A methionine in a short loop between two helices marked the binding site on the target, a tetratricopeptide repeat protein from Thermotogales. The designs were 68-residue minibinders, and each round tested one or two swaps on the running best. All structures and outcomes were computed, and none was checked by experiment.

Target sequence: MELLLQEAIKLTEEGNYDRAIEIYNKLIPYEIPEVFNNLGNVYRRQGMLGRAIEMYRKAIHICPNFSIAYFNLACALMEVDRYNEAVMFFEKAEKLGLKSFDLDVQLALCYIALGNKKKAKEKLSDESVKREVEKYVEGGLDL

Starting design: EKKKKLKRKSLKELIGESIKFAIEEIKRVIKEGKSWEKVIEIIIEVIENILDLIEYFKEAEKQQKENN

In the starting model, the binder's two helices lay against the target around Met48 and reached across to its Val80, Asp81 and Arg82. The binder's N-terminal loop ran alongside target residues Tyr136 to Glu138.

Round 1 paired Leu14Asn in the first helix with Val46Thr in the second, for a large predicted loss. Binder Leu14 had rested on target Leu49, and binder Val46 on target Met48. The variant could not be placed reliably on the target. Both swaps put polar groups against greasy side chains, a plausible cause, though their effects could not be separated.

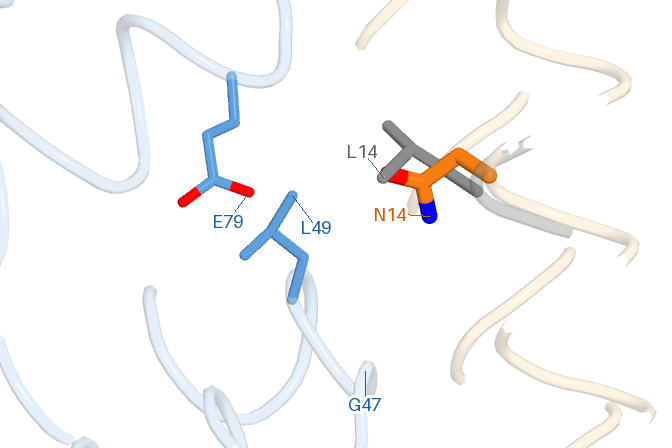
Leu14Asn overlaid on the earlier pose near target Gly47, Leu49 and Glu79, with the old side chain gray, the new one orange and target residues blue. These views use one predicted model apiece and draw its polar contacts as dashes; the discussion ignores those that don't recur across predictions.

Asn49Tyr, alone in round 2, scored far below the starting design. From the binder's second helix, Asn49 had hydrogen-bonded to the backbone of target Gly47, Leu49 and Gly50 while leaning on Met48. With tyrosine, no dependable binding arrangement emerged. A small amide can sit close against a main chain, where a bulky ring probably could neither fit nor make the same bonds.

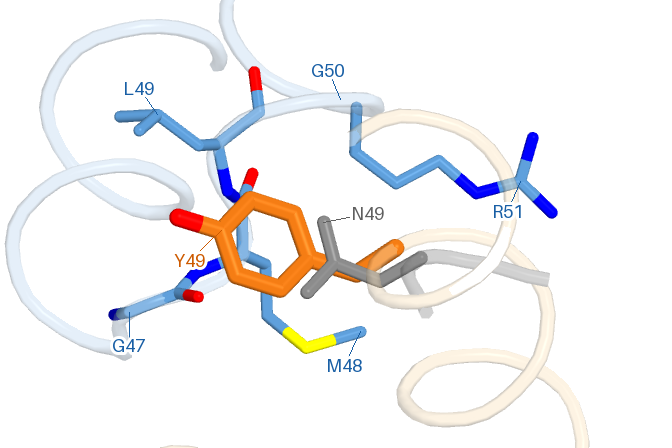
Asn49Tyr overlaid on the earlier pose beside target Gly47 through Arg51.

Round 3 combined Glu1Ser with Asp52Leu and gave a predicted gain. At the binder's tip, Ser1 gave up the salt bridge that glutamate had made with target Lys117. In the second helix, Leu52 kept aspartate's contact with target Gly50 and also reached Glu54. Binder Glu45 gained a hydrogen bond to target Tyr43, and binder Asn49 now touched target Arg51 and bonded to its backbone. Replacing a negative charge near target Glu54 with a nonpolar surface may have helped, but neither swap was tested alone. Both were carried forward.

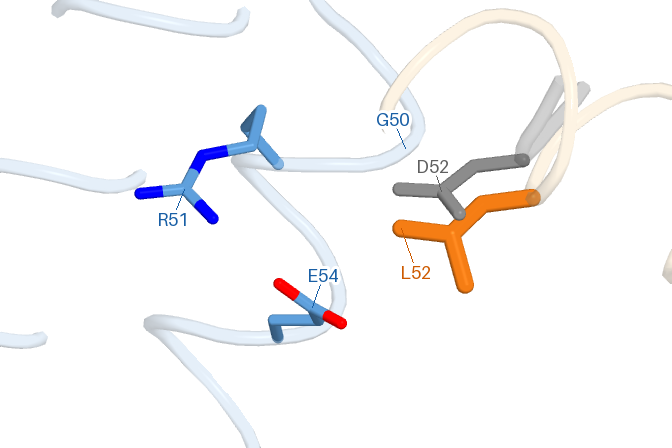
Asp52Leu with target Gly50, Arg51 and Glu54.

In round 4, Asn49Tyr and Gln63Glu together scored far below the running best. Binder Asn49 had been bonded to the backbone of target Gly50 and Arg51, whereas binder Gln63, late in the second helix, only grazed target Arg82. The variant's placement was uncertain, and round 2 suggested that the tyrosine was enough to explain this.

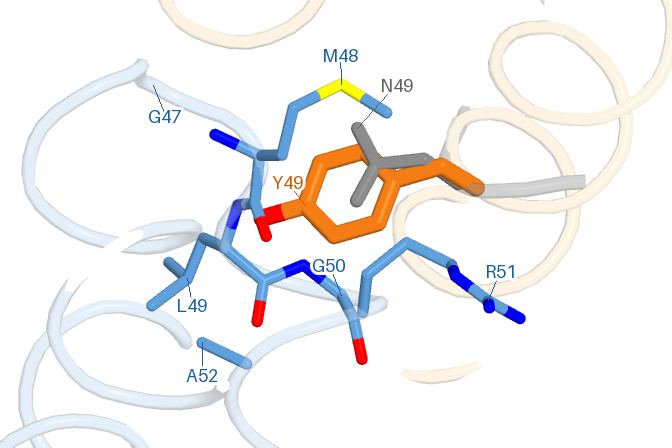
Asn49Tyr superimposed on the earlier pose, with target Gly47 through Ala52.

Arg8Met and Glu45Met brought a large predicted loss in round 5. Arg8, in the binder's N-terminal loop, had formed a salt bridge with target Asp81 and a hydrogen bond with Tyr83. Glu45, in its second helix, had done likewise with target Arg51 and Tyr43. No convincing complex was found. Methionine offers length without charge, so the loss of either pairing could have been responsible.

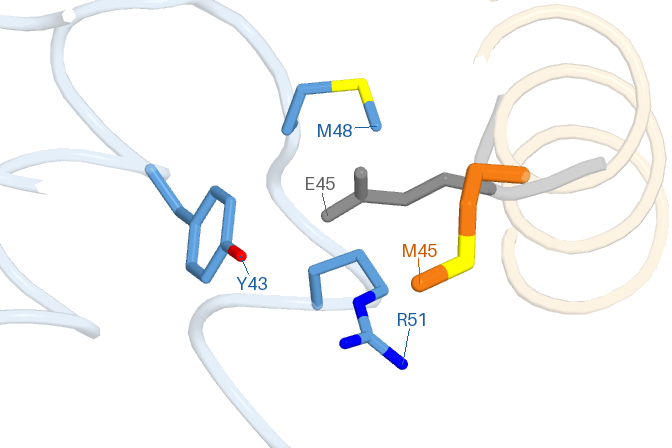
Glu45Met overlaid on the earlier pose near target Tyr43, Met48 and Arg51.

Round 6 tried Lys3Phe with Glu17Ile, which scored below the running best. In the binder's loop, Lys3 had lain against target Ala113 and Leu114, while phenylalanine instead met Ile112, Gly115, Lys117, Ala120 and Leu143. Ile17, in the binder's first helix, settled on target Gly47, which glutamate had only brushed. Binder Lys4 picked up target Glu138 but lost its hold on Ile112, Gly140 and Asp142. The ring's new contacts may have come at the price of displacing the loop.

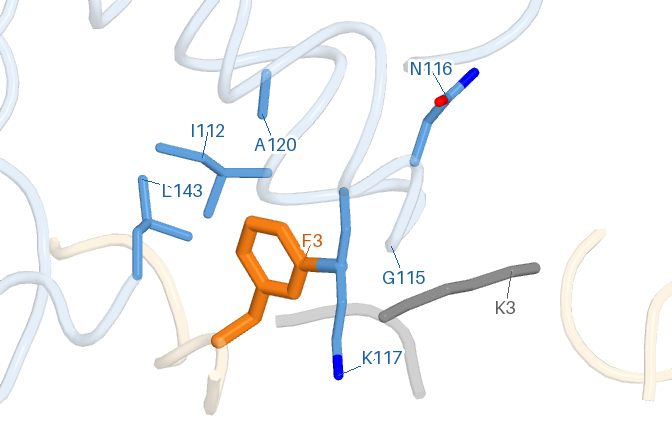
Lys3Phe, with the old binder overlaid on the new pose, near target Ile112, Gly115, Lys117, Ala120 and Leu143.

Glu24Lys and Gln63Glu, the swaps of round 7, produced a predicted gain. Position 24, in the binder's first helix, had no consistent target contact before or after. Binder Glu63 lightly touched target Asn84 as well as Arg82, and binder Tyr56 gained a contact with target Leu77. These small changes did not clearly explain the result, although an acid near target Arg82 may have been favorable. Both swaps entered the running best.

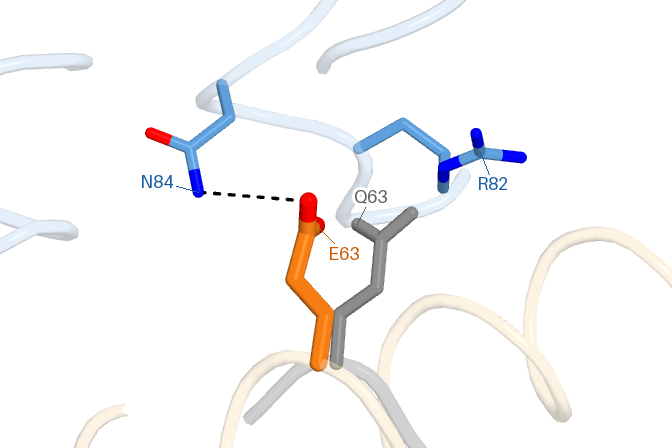
Gln63Glu with target Arg82 and Asn84.

Round 8 introduced Glu45Asp and Ala60Gly, and the result was a predicted loss. Binder Asp45 kept the salt bridge to target Arg51 but no longer lay against that residue or bonded to Tyr43. Binder Ala60 had sat on target Asp81, which glycine only skimmed, and target Arg82 traded its contact with binder Tyr56 for one with Glu59. The shorter acid probably lacked reach, and glycine may also have loosened the second helix.

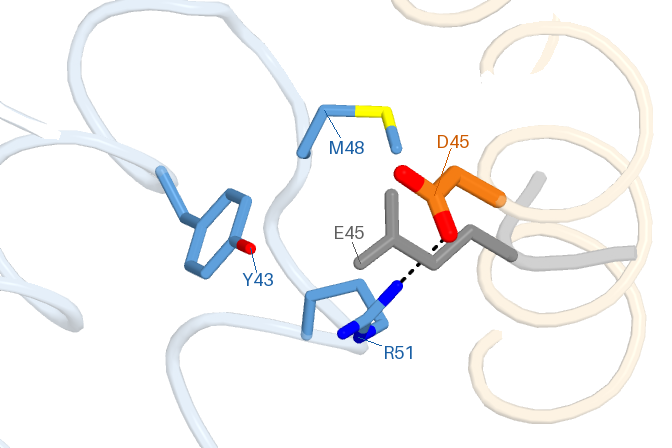
Glu45Asp with target Tyr43, Met48 and Arg51.

Asn49Tyr returned by itself in round 9 and scored far below the running best. It removed the asparagine that lay against target Met48 and Arg51 and bonded to the nearby backbone, leaving no trustworthy model of the complex. The swaps adopted since round 2 had evidently not made room for a ring.

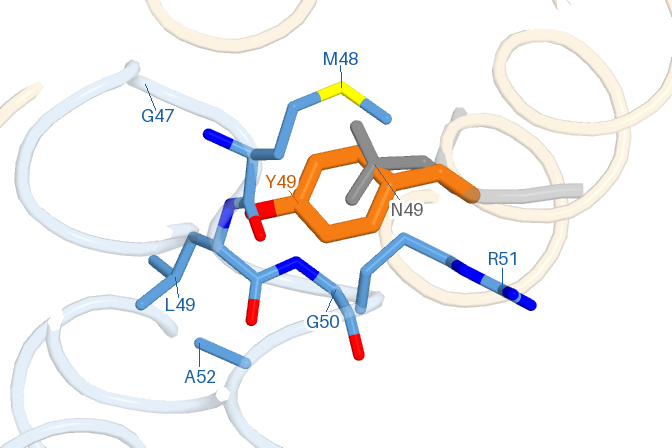
Asn49Tyr laid over the earlier pose alongside target Gly47 through Ala52.

Round 10 joined Leu14Tyr to Asn49Tyr, for a large predicted loss. Binder Leu14 had covered target Leu49, next to the backbone held by binder Asn49, and the variant found no clear seat on the target. Because Asn49Tyr was so damaging alone, the round said little about tyrosine at position 14.

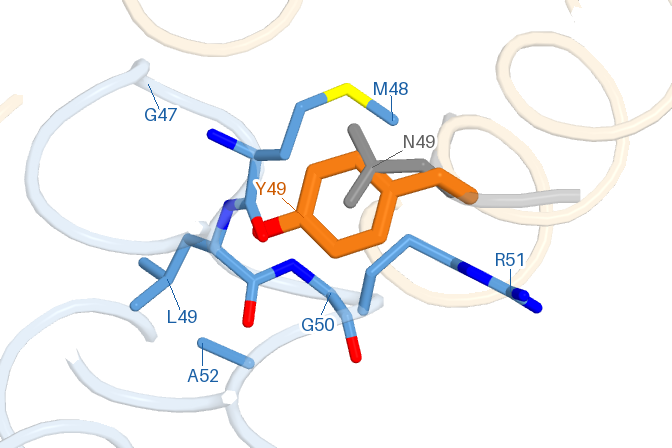
Asn49Tyr on the earlier pose, with target residues including Met48, Leu49, Gly50 and Arg51.

With Asn49Tyr and Ala60Gly, the design in round 11 scored far below the running best. The swaps took away the amide bonded to target Gly50 and Arg51 and the methyl group resting on target Asp81. New contacts could not be assigned with confidence, and the tyrosine again seemed a sufficient cause.

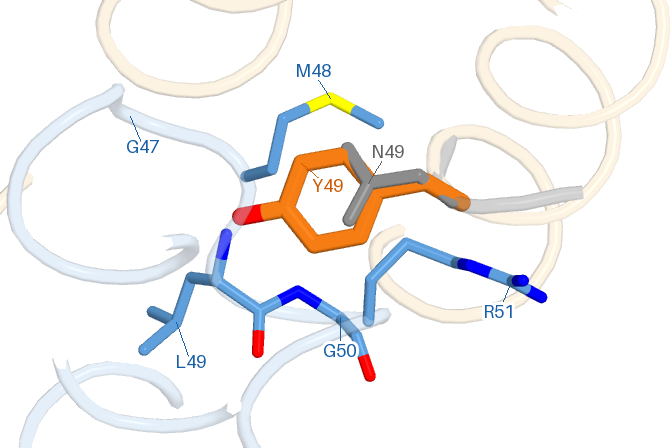
Asn49Tyr superimposed on the earlier pose near target Gly47 through Arg51.

In round 12, Val46Thr and Leu52Gly led to a predicted loss. Binder Thr46 only brushed target Met48, where valine had been in firm contact, and binder Gly52 lost leucine's contacts with target Gly50 and Glu54. The hydrogen bonds from binder Glu45 to target Tyr43 and from binder Tyr56 to target Arg57 also disappeared. Less nonpolar surface and a more flexible backbone may have left the second helix poorly seated.

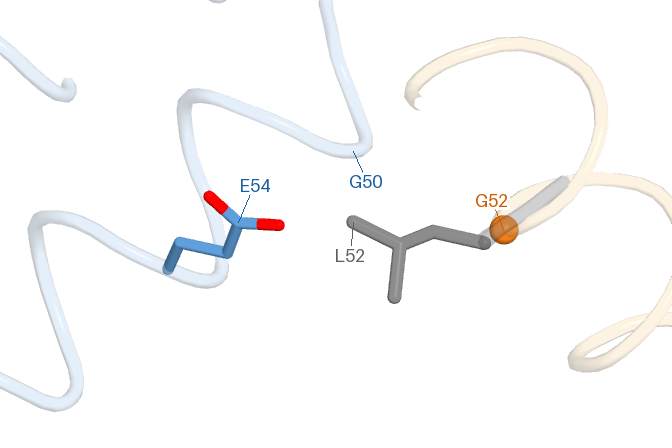
Leu52Gly with target Gly50 and Glu54.

Round 13 tested Tyr56Asp alone, and the predicted loss was large. From the binder's second helix, Tyr56 had nestled among target Ile53, Leu77, Val80 and Arg82 and hydrogen-bonded to Arg57. The aspartate variant had no well-defined position on the target. A short, charged side chain probably could not fill this largely hydrophobic patch and would be costly to bury there.

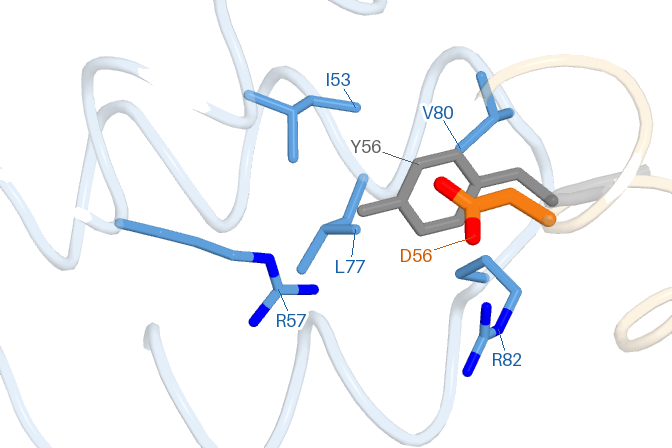
Tyr56Asp overlaid on the earlier pose among target Ile53, Arg57, Leu77, Val80 and Arg82.

Arg8Lys with Glu45Gln, in round 14, scored far below the running best. Binder Arg8 had been making only glancing contacts at this stage, including with target Tyr83, while binder Glu45 still engaged target Tyr43 and Arg51. The variant could not be positioned reliably. Glutamine keeps glutamate's shape but cannot form its salt bridge, which made it the likelier cause, though the lysine could not be excluded.

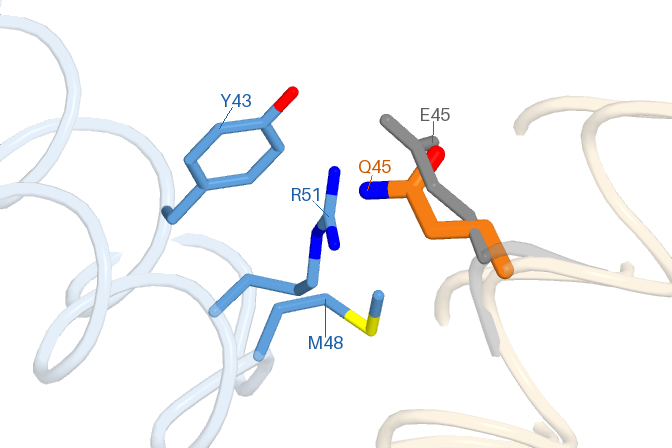
Glu45Gln laid over the earlier pose near target Tyr43, Met48 and Arg51.

Round 15 made the swaps Leu52Ile and Tyr56Phe and incurred a large predicted loss. Both new side chains touched the same target residues as before, except that Phe56 lacked the hydroxyl for bonding to target Arg57. Binder Asn49 also stopped leaning on target Arg51. The missing hydrogen bond may have mattered, as may isoleucine's weaker preference for helices, but the contacts did not fully explain so large a drop.

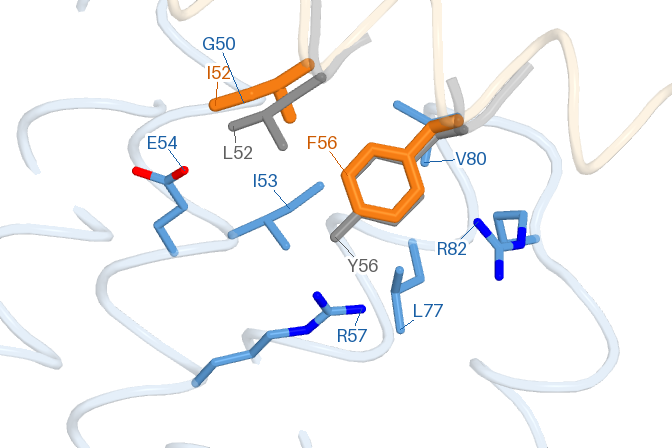
Tyr56Phe and Leu52Ile with target Gly50, Ile53, Glu54, Arg57, Leu77, Val80 and Arg82.

Lys4Ile and Phe21Asn scored below the running best in round 16. In the binder's loop, Ile4 stayed against target Ile112 and Val137 and added Leu143, but lost lysine's hydrogen bond to the Gly140 backbone and its salt bridge with Asp142. In the first helix, Phe21 had covered target Gln46 and Met48, whereas asparagine merely grazed Gln46 and Gly47. Binder Ser1, Lys3 and Glu45 lost contacts too. Either a looser loop or a less covered target Met48 could have accounted for the outcome.

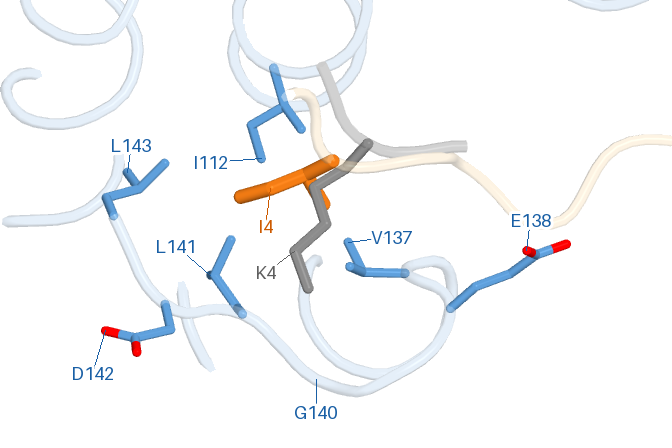
Lys4Ile with target residues including Ile112, Val137, Gly140, Asp142 and Leu143.

Round 17 tested Glu25Ser alone and yielded a predicted gain. In the binder's first helix, Glu25 had held its negative charge close to target Asp18. Serine made only faint contact there, so relief of repulsion was the likely benefit. The swap was kept, even though binder Asn49 no longer rested against target Arg51 while still bonding to its backbone.

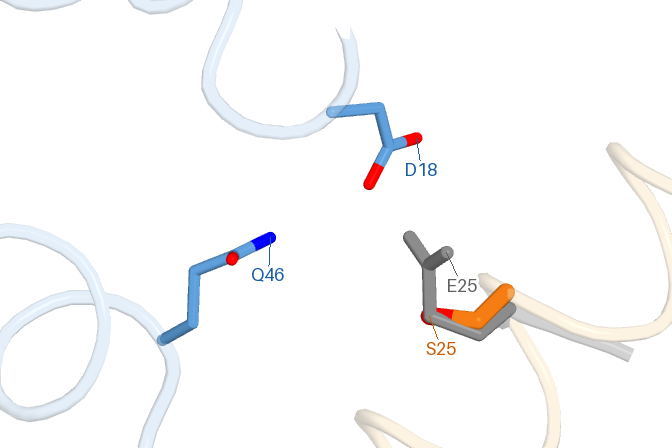
Glu25Ser with target Asp18 and Gln46.

The design from round 17 was the best overall. It carried Glu1Ser, Glu24Lys, Glu25Ser, Asp52Leu and Gln63Glu, scored far above the start and had a confidently predicted interface.

Final design: SKKKKLKRKSLKELIGESIKFAIKSIKRVIKEGKSWEKVIEIIIEVIENILLLIEYFKEAEKEQKENN

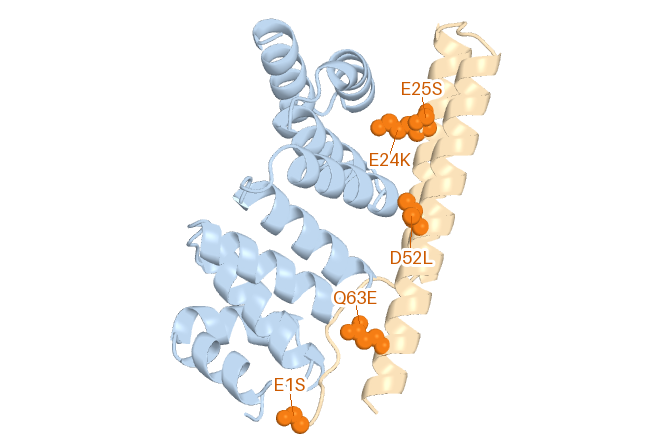
The whole final complex, with the target pale blue, the binder pale orange and the side chains that differ from the start as orange spheres.

For this target, the predictions favored an interface carried by the binder's second helix. Single swaps gave the clearest support to Asn49, a compact amide against the backbone of target Gly50 and Arg51, and to Tyr56, whose ring covered target Ile53, Leu77 and Val80 and whose hydroxyl could reach Arg57. Paired swaps pointed less firmly to a full-length acid at binder position 45, facing target Tyr43 and Arg51, and to leucine at 52. They also suggested keeping binder Leu14, Phe21 and Val46 as a nonpolar cover for target Met48 and Leu49, along with binder Ala60 and the loop's basic Lys3, Lys4 and Arg8. Near target Asp18, a small neutral residue at binder position 25 was preferred to an acid. The predictions disfavored tyrosine at 49 and aspartate at 56, as well as designs that shortened or neutralized Glu45, put glycine in the second helix, or combined isoleucine at 52 with phenylalanine at 56.